Student: Which surface does this minibinder cover on its target, an acyltransferase from Bacteroidota?

Target: MVNEAKYSTLGKNNKCKFFVSKNAELILGNNIGMSNVVIVATKSIIIGNNIMIGGGVTIVDSDFHSLNPCHWHTDEDEKNMVNSPVIINDNVFIGMDSIILKGVTIGNNVVIAAGSVVSKSIPENQIWGGNPAKFIRNNEIKS

Starting binder: EYQLRLKAIEEDGKYTLVFIDSDGNEITLTYDKDDDEPEVEIDVNNLRARVRFTKDGTFIFDVEQL

Modelled complex:
């Protein structure tokens, strides 16, 4: 259980590092608990409300390089890298040491198991895990 | 609604970082690409960000609670 007063704001107990490239945007909603999280926004990363992000999580919206080796170490590298927005919706739990990759949209009420590599969008109300992350089961919220 | 919105803008060799809080108040920093790479501290809400600007146009934030 995370205490809202202690872990509800960005960077409250531990340092995080954000990289925001030219012409990029990073949006962070309310009631986000995170520590030792790295976010690299090269295009757009939007994180919603009521989020728990375990330590060692990395969120990126870019390949950072062209996938064609002939472009590496030339001006063509940056021109040919792929950037695609990441959207994390509300009430999401991201287990420690997970990686969220470019172009992923995570729906509401999602749980991502620790140590996961998320390369595909996750519909709402699901639990996913692994590398690459795959559906495990529905996230049943008991009243 | 959001606790913090960071937007980096590049136009004609100028780099602008915009911080926008949940009430829509804006703090703006502008640099020329030829300026020295400054490091500044900005307090937004109850957070302190140490912001570094790199000549390739990336803003780097070390974020902690005040």
């Amino acid at each position: 259980m995370v205490n809202e007063a202690k872990y509800s704001t960005l960077g409250k107990n531990n340092k995080c590092k954000f990289f925001v490239s030219k012409n990029a945007e990073l949006i962070l909603g309310n009631n986000i608990g995170m520590s030792n999280v790295v976010i690299v926004a090269t295009k757009s990363i939007i994180i919603g409300n009521n989020i728990m992000i375990g330590g060692g999580v990395t969120i990126v919206d870019s390949d950072f390089h062209s996938l064609n080796p002939c472009h590496w170490h030339t001006d063509e590298d940056e021109k040919n890298m792929v950037n695609s927005p990441v959207i994390i919706n509300d009430n999401v739990f991201i287990g420690m040491d997970s990686i969220i990759l470019k172009g992923v949209t995570i729906g509401n009420n999602v749980v991502i198991a620790a140590g996961s590599v998320v390369s595909k969008s996750i519909p709402e109300n699901q639990i996913w895990g692994g590398n690459p992350a795959k559906f495990i089961r529905n996230n049943e919220i008991k009243s | 609604e959001y606790q913090l919105r960071l937007k980096a803008i590049e136009e004609d060799g100028k780099y602008t970082l915009v911080f926008i809080d949940s009430d829509g108040n804006e703090i703006t920093l502008t640099y020329d690409k030829d300026d020295d790479e400054p490091e500044v501290e900005i307090d937004v809400n109850n957070l302190r960000a140490r912001v570094r600007f790199t000549k390739d146009g990336t803003f780097i934030f070390d974020v902690e609670q005040l």

Tutor: It covers exposed strand edges and the turn between them. The binder's first strand pairs through backbone hydrogen bonds with target N23 to L28, and its sixth strand with target C16 to K22. Every structure and outcome here is predicted, and none comes from measurement.

Student: Would the binder mutation Q3->G disrupt binding?

Tutor: No, it enhances predicted binding. Q3, in the first strand, only grazes target L28, G29 and N30. Glycine forms a backbone hydrogen bond with target G29, and binder Y2 gains contact with target M34. Glycine's flexibility may let the strand end settle closer. This variant becomes the running best.

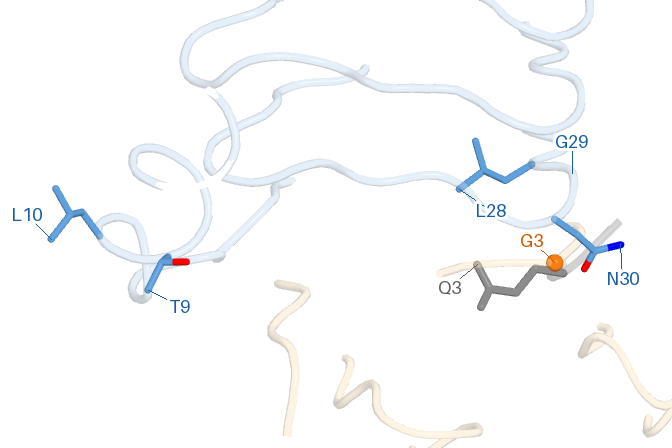
Q3->G near target L28, G29 and N30, with the old side chain gray, the new residue orange and target residues blue. Dashes in these pictures mark polar contacts in a single prediction; the text counts only contacts that most of the models share.

Student: Should F59->P be considered a gain-of-binding variant?

Tutor: No, it is predicted to lose binding badly. The backbone of F59, in the sixth strand, bonds with target V20, whereas the variant cannot be placed reliably. Proline lacks an amide hydrogen and distorts strands, which probably breaks the pairing.

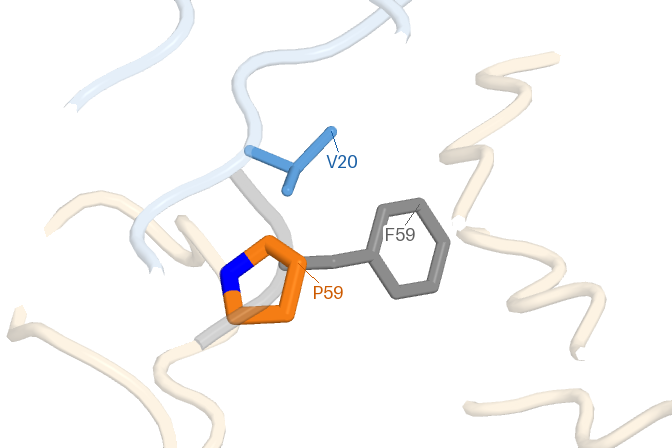
F59->P beside target V20.

Student: Is S22->G worth pursuing?

Tutor: No, it is expected to bind far worse. This binder loop loses its faint touch on target N30. Binder Y2 moves from target I32 and M34 to I27, and binder G3 bonds with target L28 instead of G29. Glycine may loosen the loop, but these contacts do not clearly explain so large a loss.

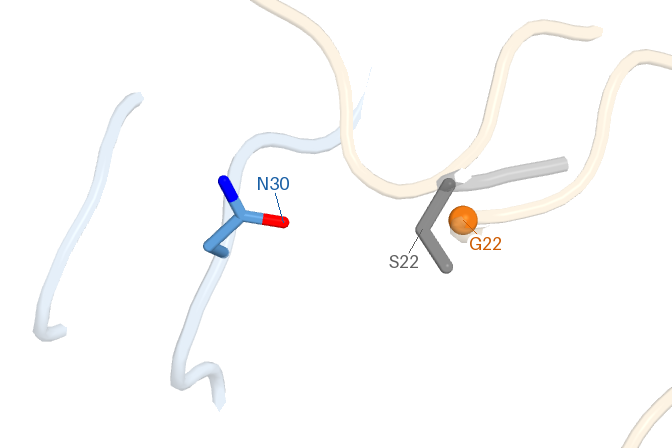
S22->G near target N30.

Student: Tell me what E10->S + D62->Q does to affinity.

Tutor: It lowers predicted affinity sharply. Binder E10 lies against target K22 and hydrogen-bonds through its backbone to target N23, while binder D62 forms a salt bridge with target K17. The variant has no dependable placement. Removing negative charges beside lysines is a plausible cause, though neither mutation is isolated.

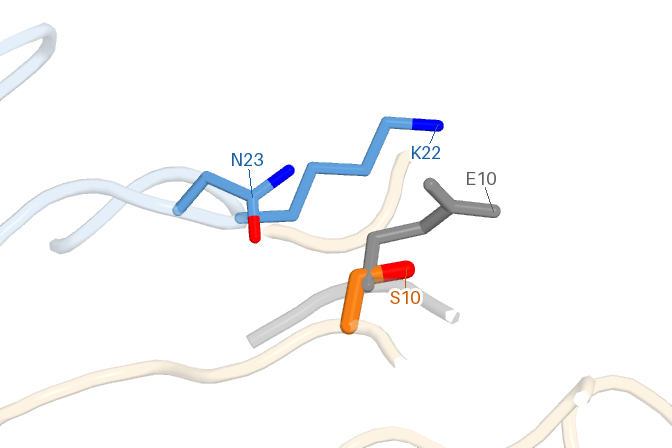
E10->S beside target K22 and N23.

Student: Would L4->M disrupt binding?

Tutor: No, modelled binding looks undisturbed. Either first-strand residue rests against target L28 and bonds with its backbone, so methionine appears to do the same hydrophobic job. The running best keeps leucine.

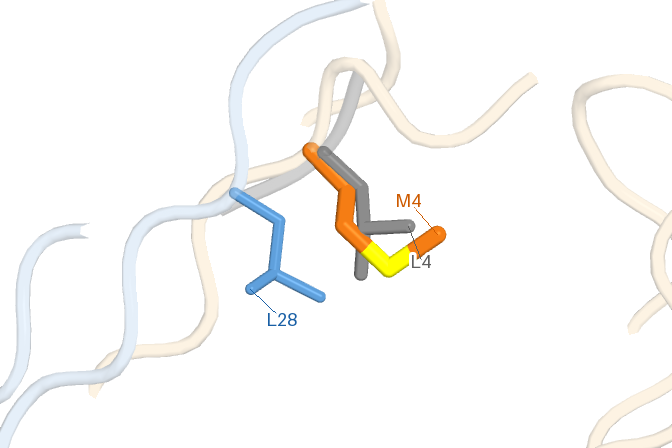
L4->M beside target L28.

Student: Does Y2->I + F61->Y + E64->R count as a gain of binding?

Tutor: No, the predicted loss is large. The binder shifts, and its position 2 trades target I32 and M34 for I27. Binder F61 touches target F18 and V20 and bonds with the F18 backbone, but tyrosine lies against target K17 instead. Binder E64 contacts target K15, and arginine does not. A hydroxyl in a hydrophobic patch and a positive charge near lysine could each contribute.

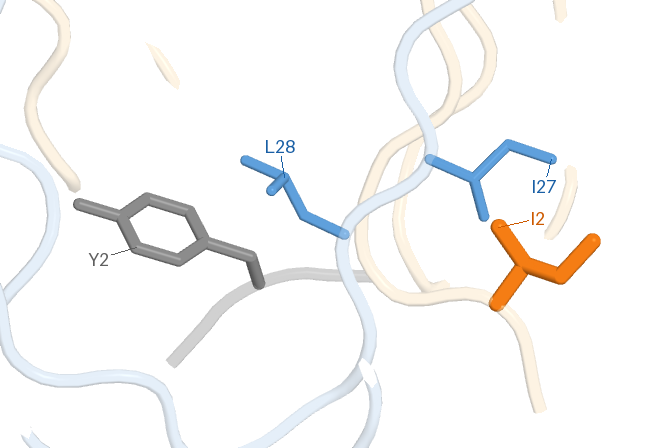
Y2->I near target I27 and L28, with the old binder laid onto the new pose.

Student: Is V63->D worth pursuing for binding?

Tutor: No, its computed binding is far worse. V63, in the sixth strand, pairs with the backbone of target C16 and sits against target F18. Aspartate touches target L10, K15 and C16, still hydrogen-bonding to the last, but leaves F18. A charged group probably serves that hydrophobic surface poorly.

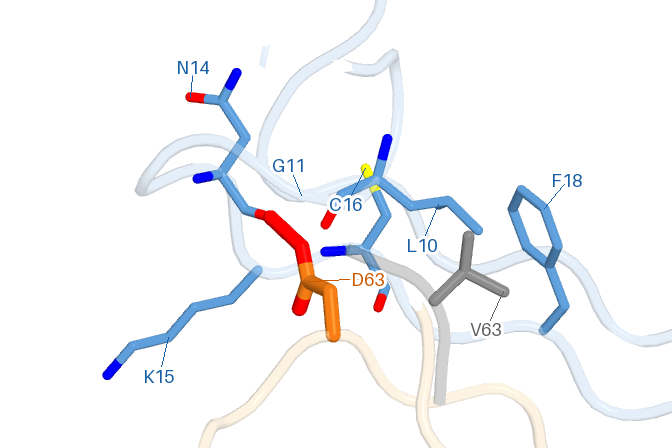
V63->D among target L10, K15, C16 and F18.

Student: What does F59->L + I60->Q + F61->L do to affinity?

Tutor: It greatly lowers the expected affinity. Binder positions 59 and 61 keep their backbone bonds, but position 60 loses target K17 while keeping F19, and position 61 loses target V20 while keeping F18. Binder Y2 and G3 also lose contacts. The sixth strand may have shed too much hydrophobic bulk overall.

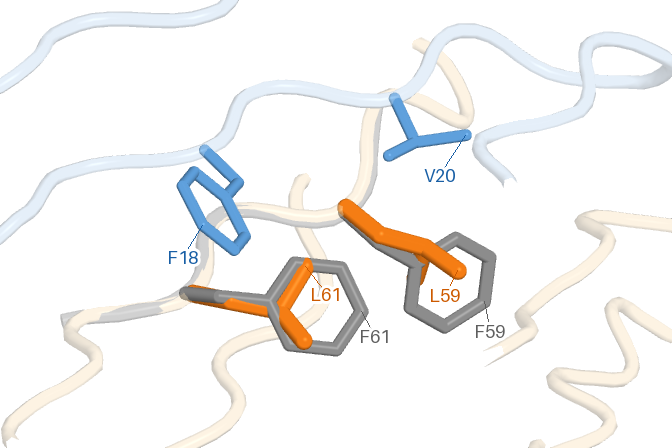
F59->L + F61->L beside target F18 and V20.

Student: Would E1->M + K7->D disrupt binding?

Tutor: Yes, predicted binding is severely disrupted. Binder E1 touches target N31 and binder K7 lies against target E25, while the variant's position is uncertain. Aspartate might repel that glutamate, but the mutations cannot be separated here.

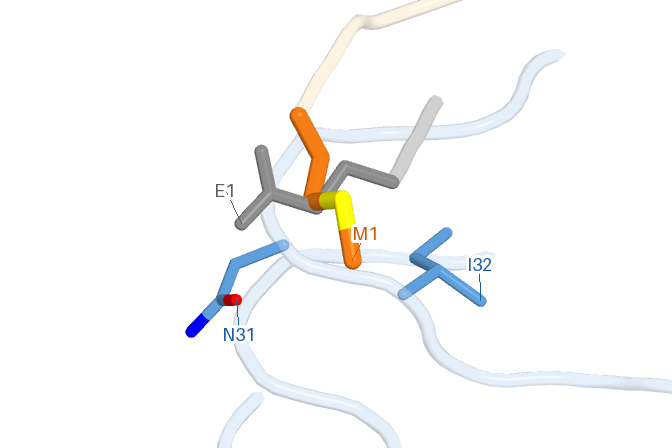
E1->M near target N31 and I32, with the variant laid onto the earlier pose.

Student: Should F59->W + F61->L be considered a gain-of-binding variant?

Tutor: Yes, it gains predicted binding, and both mutations join the running best. The backbone bonds to target V20 and F18 persist, and binder L61 still touches F18. Binder positions 6 and 61 lose target V20, and binder L4 loses side-chain contact with target L28, so the contacts do not explain the gain. Since F61->L also appears in the earlier triple, its effect may depend on its neighbours, perhaps with a smaller leucine accommodating a larger tryptophan.

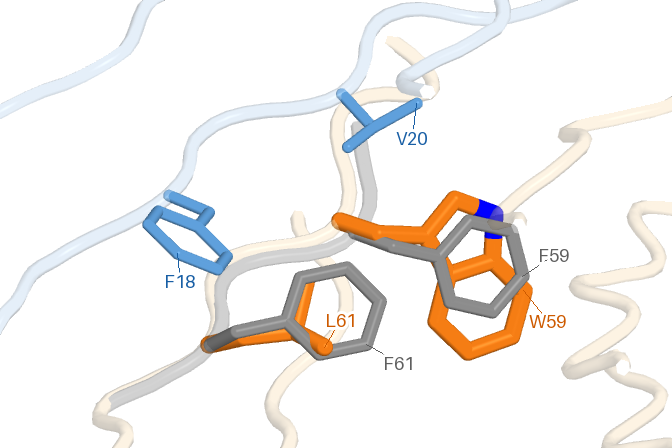
F59->W + F61->L beside target F18 and V20.

Student: Is K7->E + E10->P + R52->K worth pursuing?

Tutor: No, it is modelled to bind far worse. Proline at binder position 10 touches target N23 but gives up the hydrogen bond there, and both it and binder A8 lose target K22. Binder position 7 still skims target A24 and E25, and position 52 has no lasting contact either way. A weaker hold on the target's turn, or another acid near its E25, may be responsible.

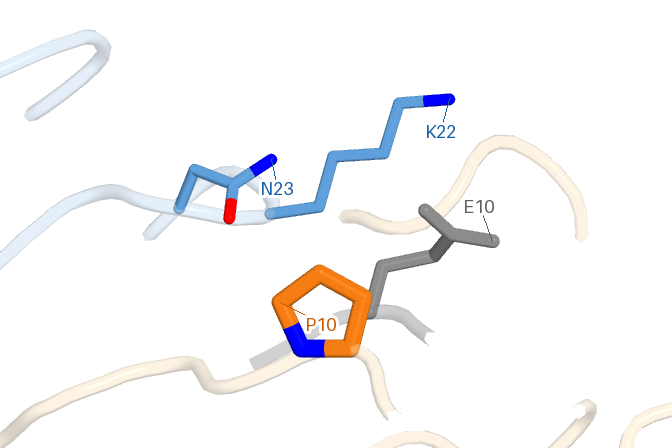
E10->P beside target K22 and N23.

Student: Tell me what N46->G + Q65->P does to affinity.

Tutor: It lowers computed affinity. Binder loop position 46 has no stable target contact before or after, and proline at the end of the sixth strand adds only a brush with target K6. The contacts give little explanation, though glycine might destabilize the loop.

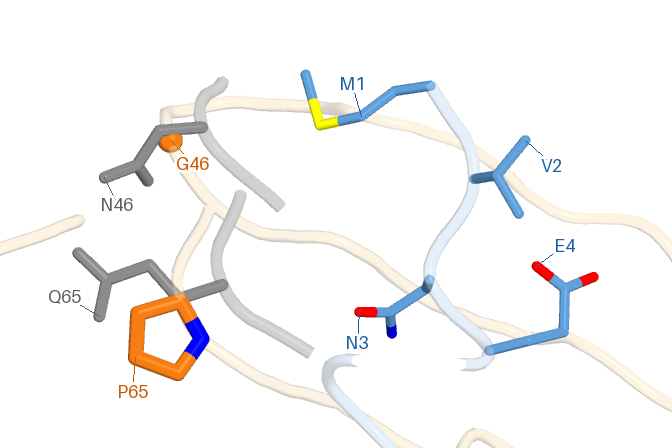
N46->G + Q65->P with target M1, V2, N3 and E4.

Student: Would T58->K disrupt binding?

Tutor: Yes, predicted binding weakens. T58, in the sixth strand, leans against target F19, whereas lysine touches target S21 instead. Threonine favors strands and probably fits that aromatic neighbour better than a long, charged side chain does.

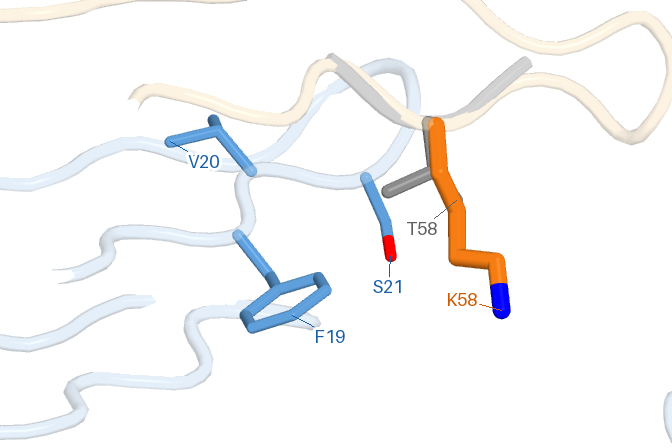
T58->K near target F19, V20 and S21.

Student: Is E1->S + D34->T a gain-of-binding variant?

Tutor: No, the predicted effect is neutral. Binder E1 lightly touches target N30 and N49, while serine hydrogen-bonds to the backbone of target N31. Binder loop position 34 makes no persistent contact in either form. A bond at a mobile chain end may be worth little, and the running best stays as it is.

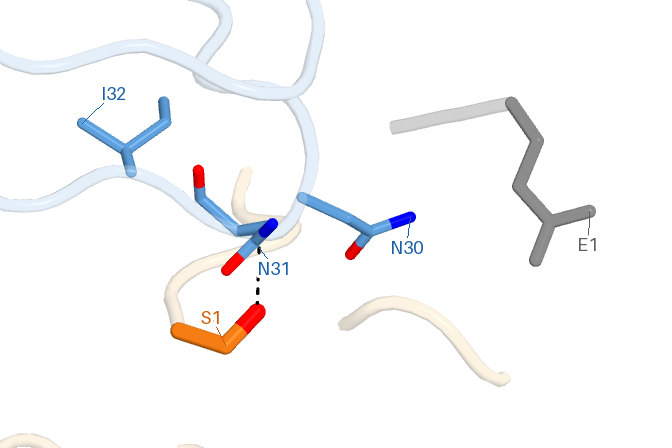
E1->S near target N30, N31 and I32, with the old binder laid onto the new pose.

Student: Is L6->I + N45->A + Q65->P worth pursuing?

Tutor: Yes, it is predicted to bind better and becomes the running best. Isoleucine keeps leucine's backbone bond and side-chain contact with target L26, and its branched shape may suit the first strand. Binder P65 now rests against target L10, where glutamine had no regular partner, and loop position 45 stays off the interface. Q65->P also occurs in a weaker variant, so no single mutation can take the credit.

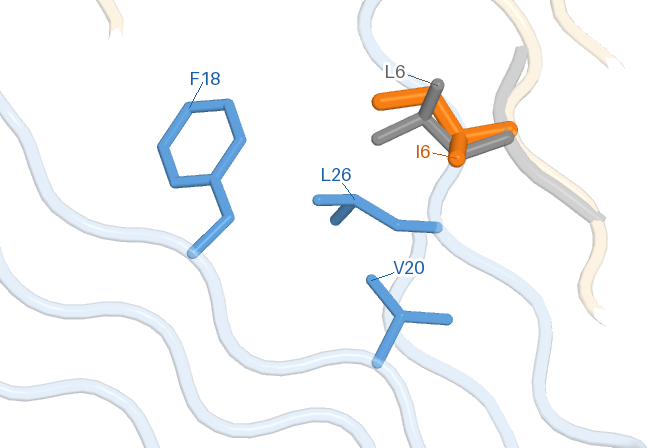
L6->I near target F18, V20 and L26.

Student: What does I60->Y + D62->Y do to affinity?

Tutor: It lowers predicted affinity. Binder I60 spans target K17 and F19, but tyrosine reaches only F19. At binder position 62, tyrosine lies against target K17 in place of the salt bridge. The rings probably fail to make up for that lost charge pair and isoleucine's fit.

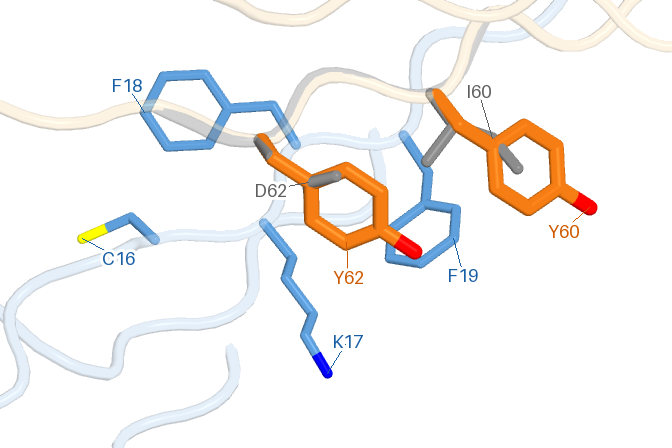
I60->Y + D62->Y beside target C16, K17, F18 and F19.

Student: Which design is best overall?

Tutor: The one carrying Q3->G + L6->I + N45->A + F59->W + F61->L + Q65->P. It is predicted to bind far better than the start, with a confidently modelled interface.

Final binder: EYGLRIKAIEEDGKYTLVFIDSDGNEITLTYDKDDDEPEVEIDVANLRARVRFTKDGTWILDVEPL

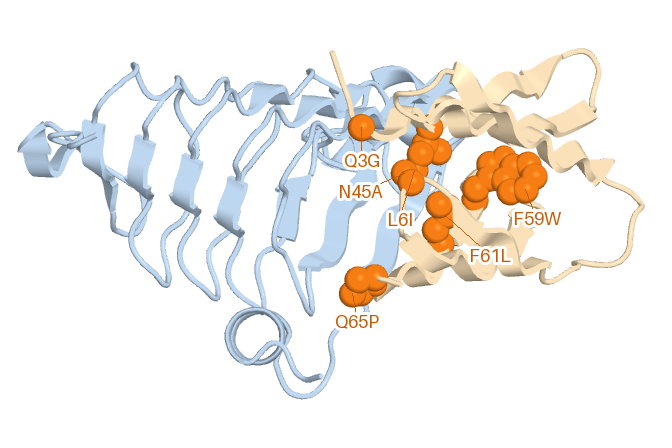
The final complex, with the target pale blue, the binder pale orange and side chains that differ from the start as orange spheres.

Student: What does this target want from a binder?

Tutor: The predictions favor backbone pairing along both edges. Binder G3, L4, I6 and A8 follow the target from L28 to N23, and binder G57, W59, L61 and V63 follow it from K22 to C16.

In the first strand they favor glycine at 3, leucine or methionine at 4, an aliphatic side chain at 6, and glutamate at 10 beside target K22. In the sixth they favor T58 and I60 against target F19, hydrophobic L61 and V63 against target F18, and D62 opposite target K17. Binder W59 and L61 are supported only as a pair, and I6, A45 and P65 only as a group.

The clearest things to avoid in the binder are proline at 59, aspartate at 63, glycine at 22 and lysine at 58. Combined mutations also argue, less directly, against acids at 7 and against replacing E10, I60 or D62.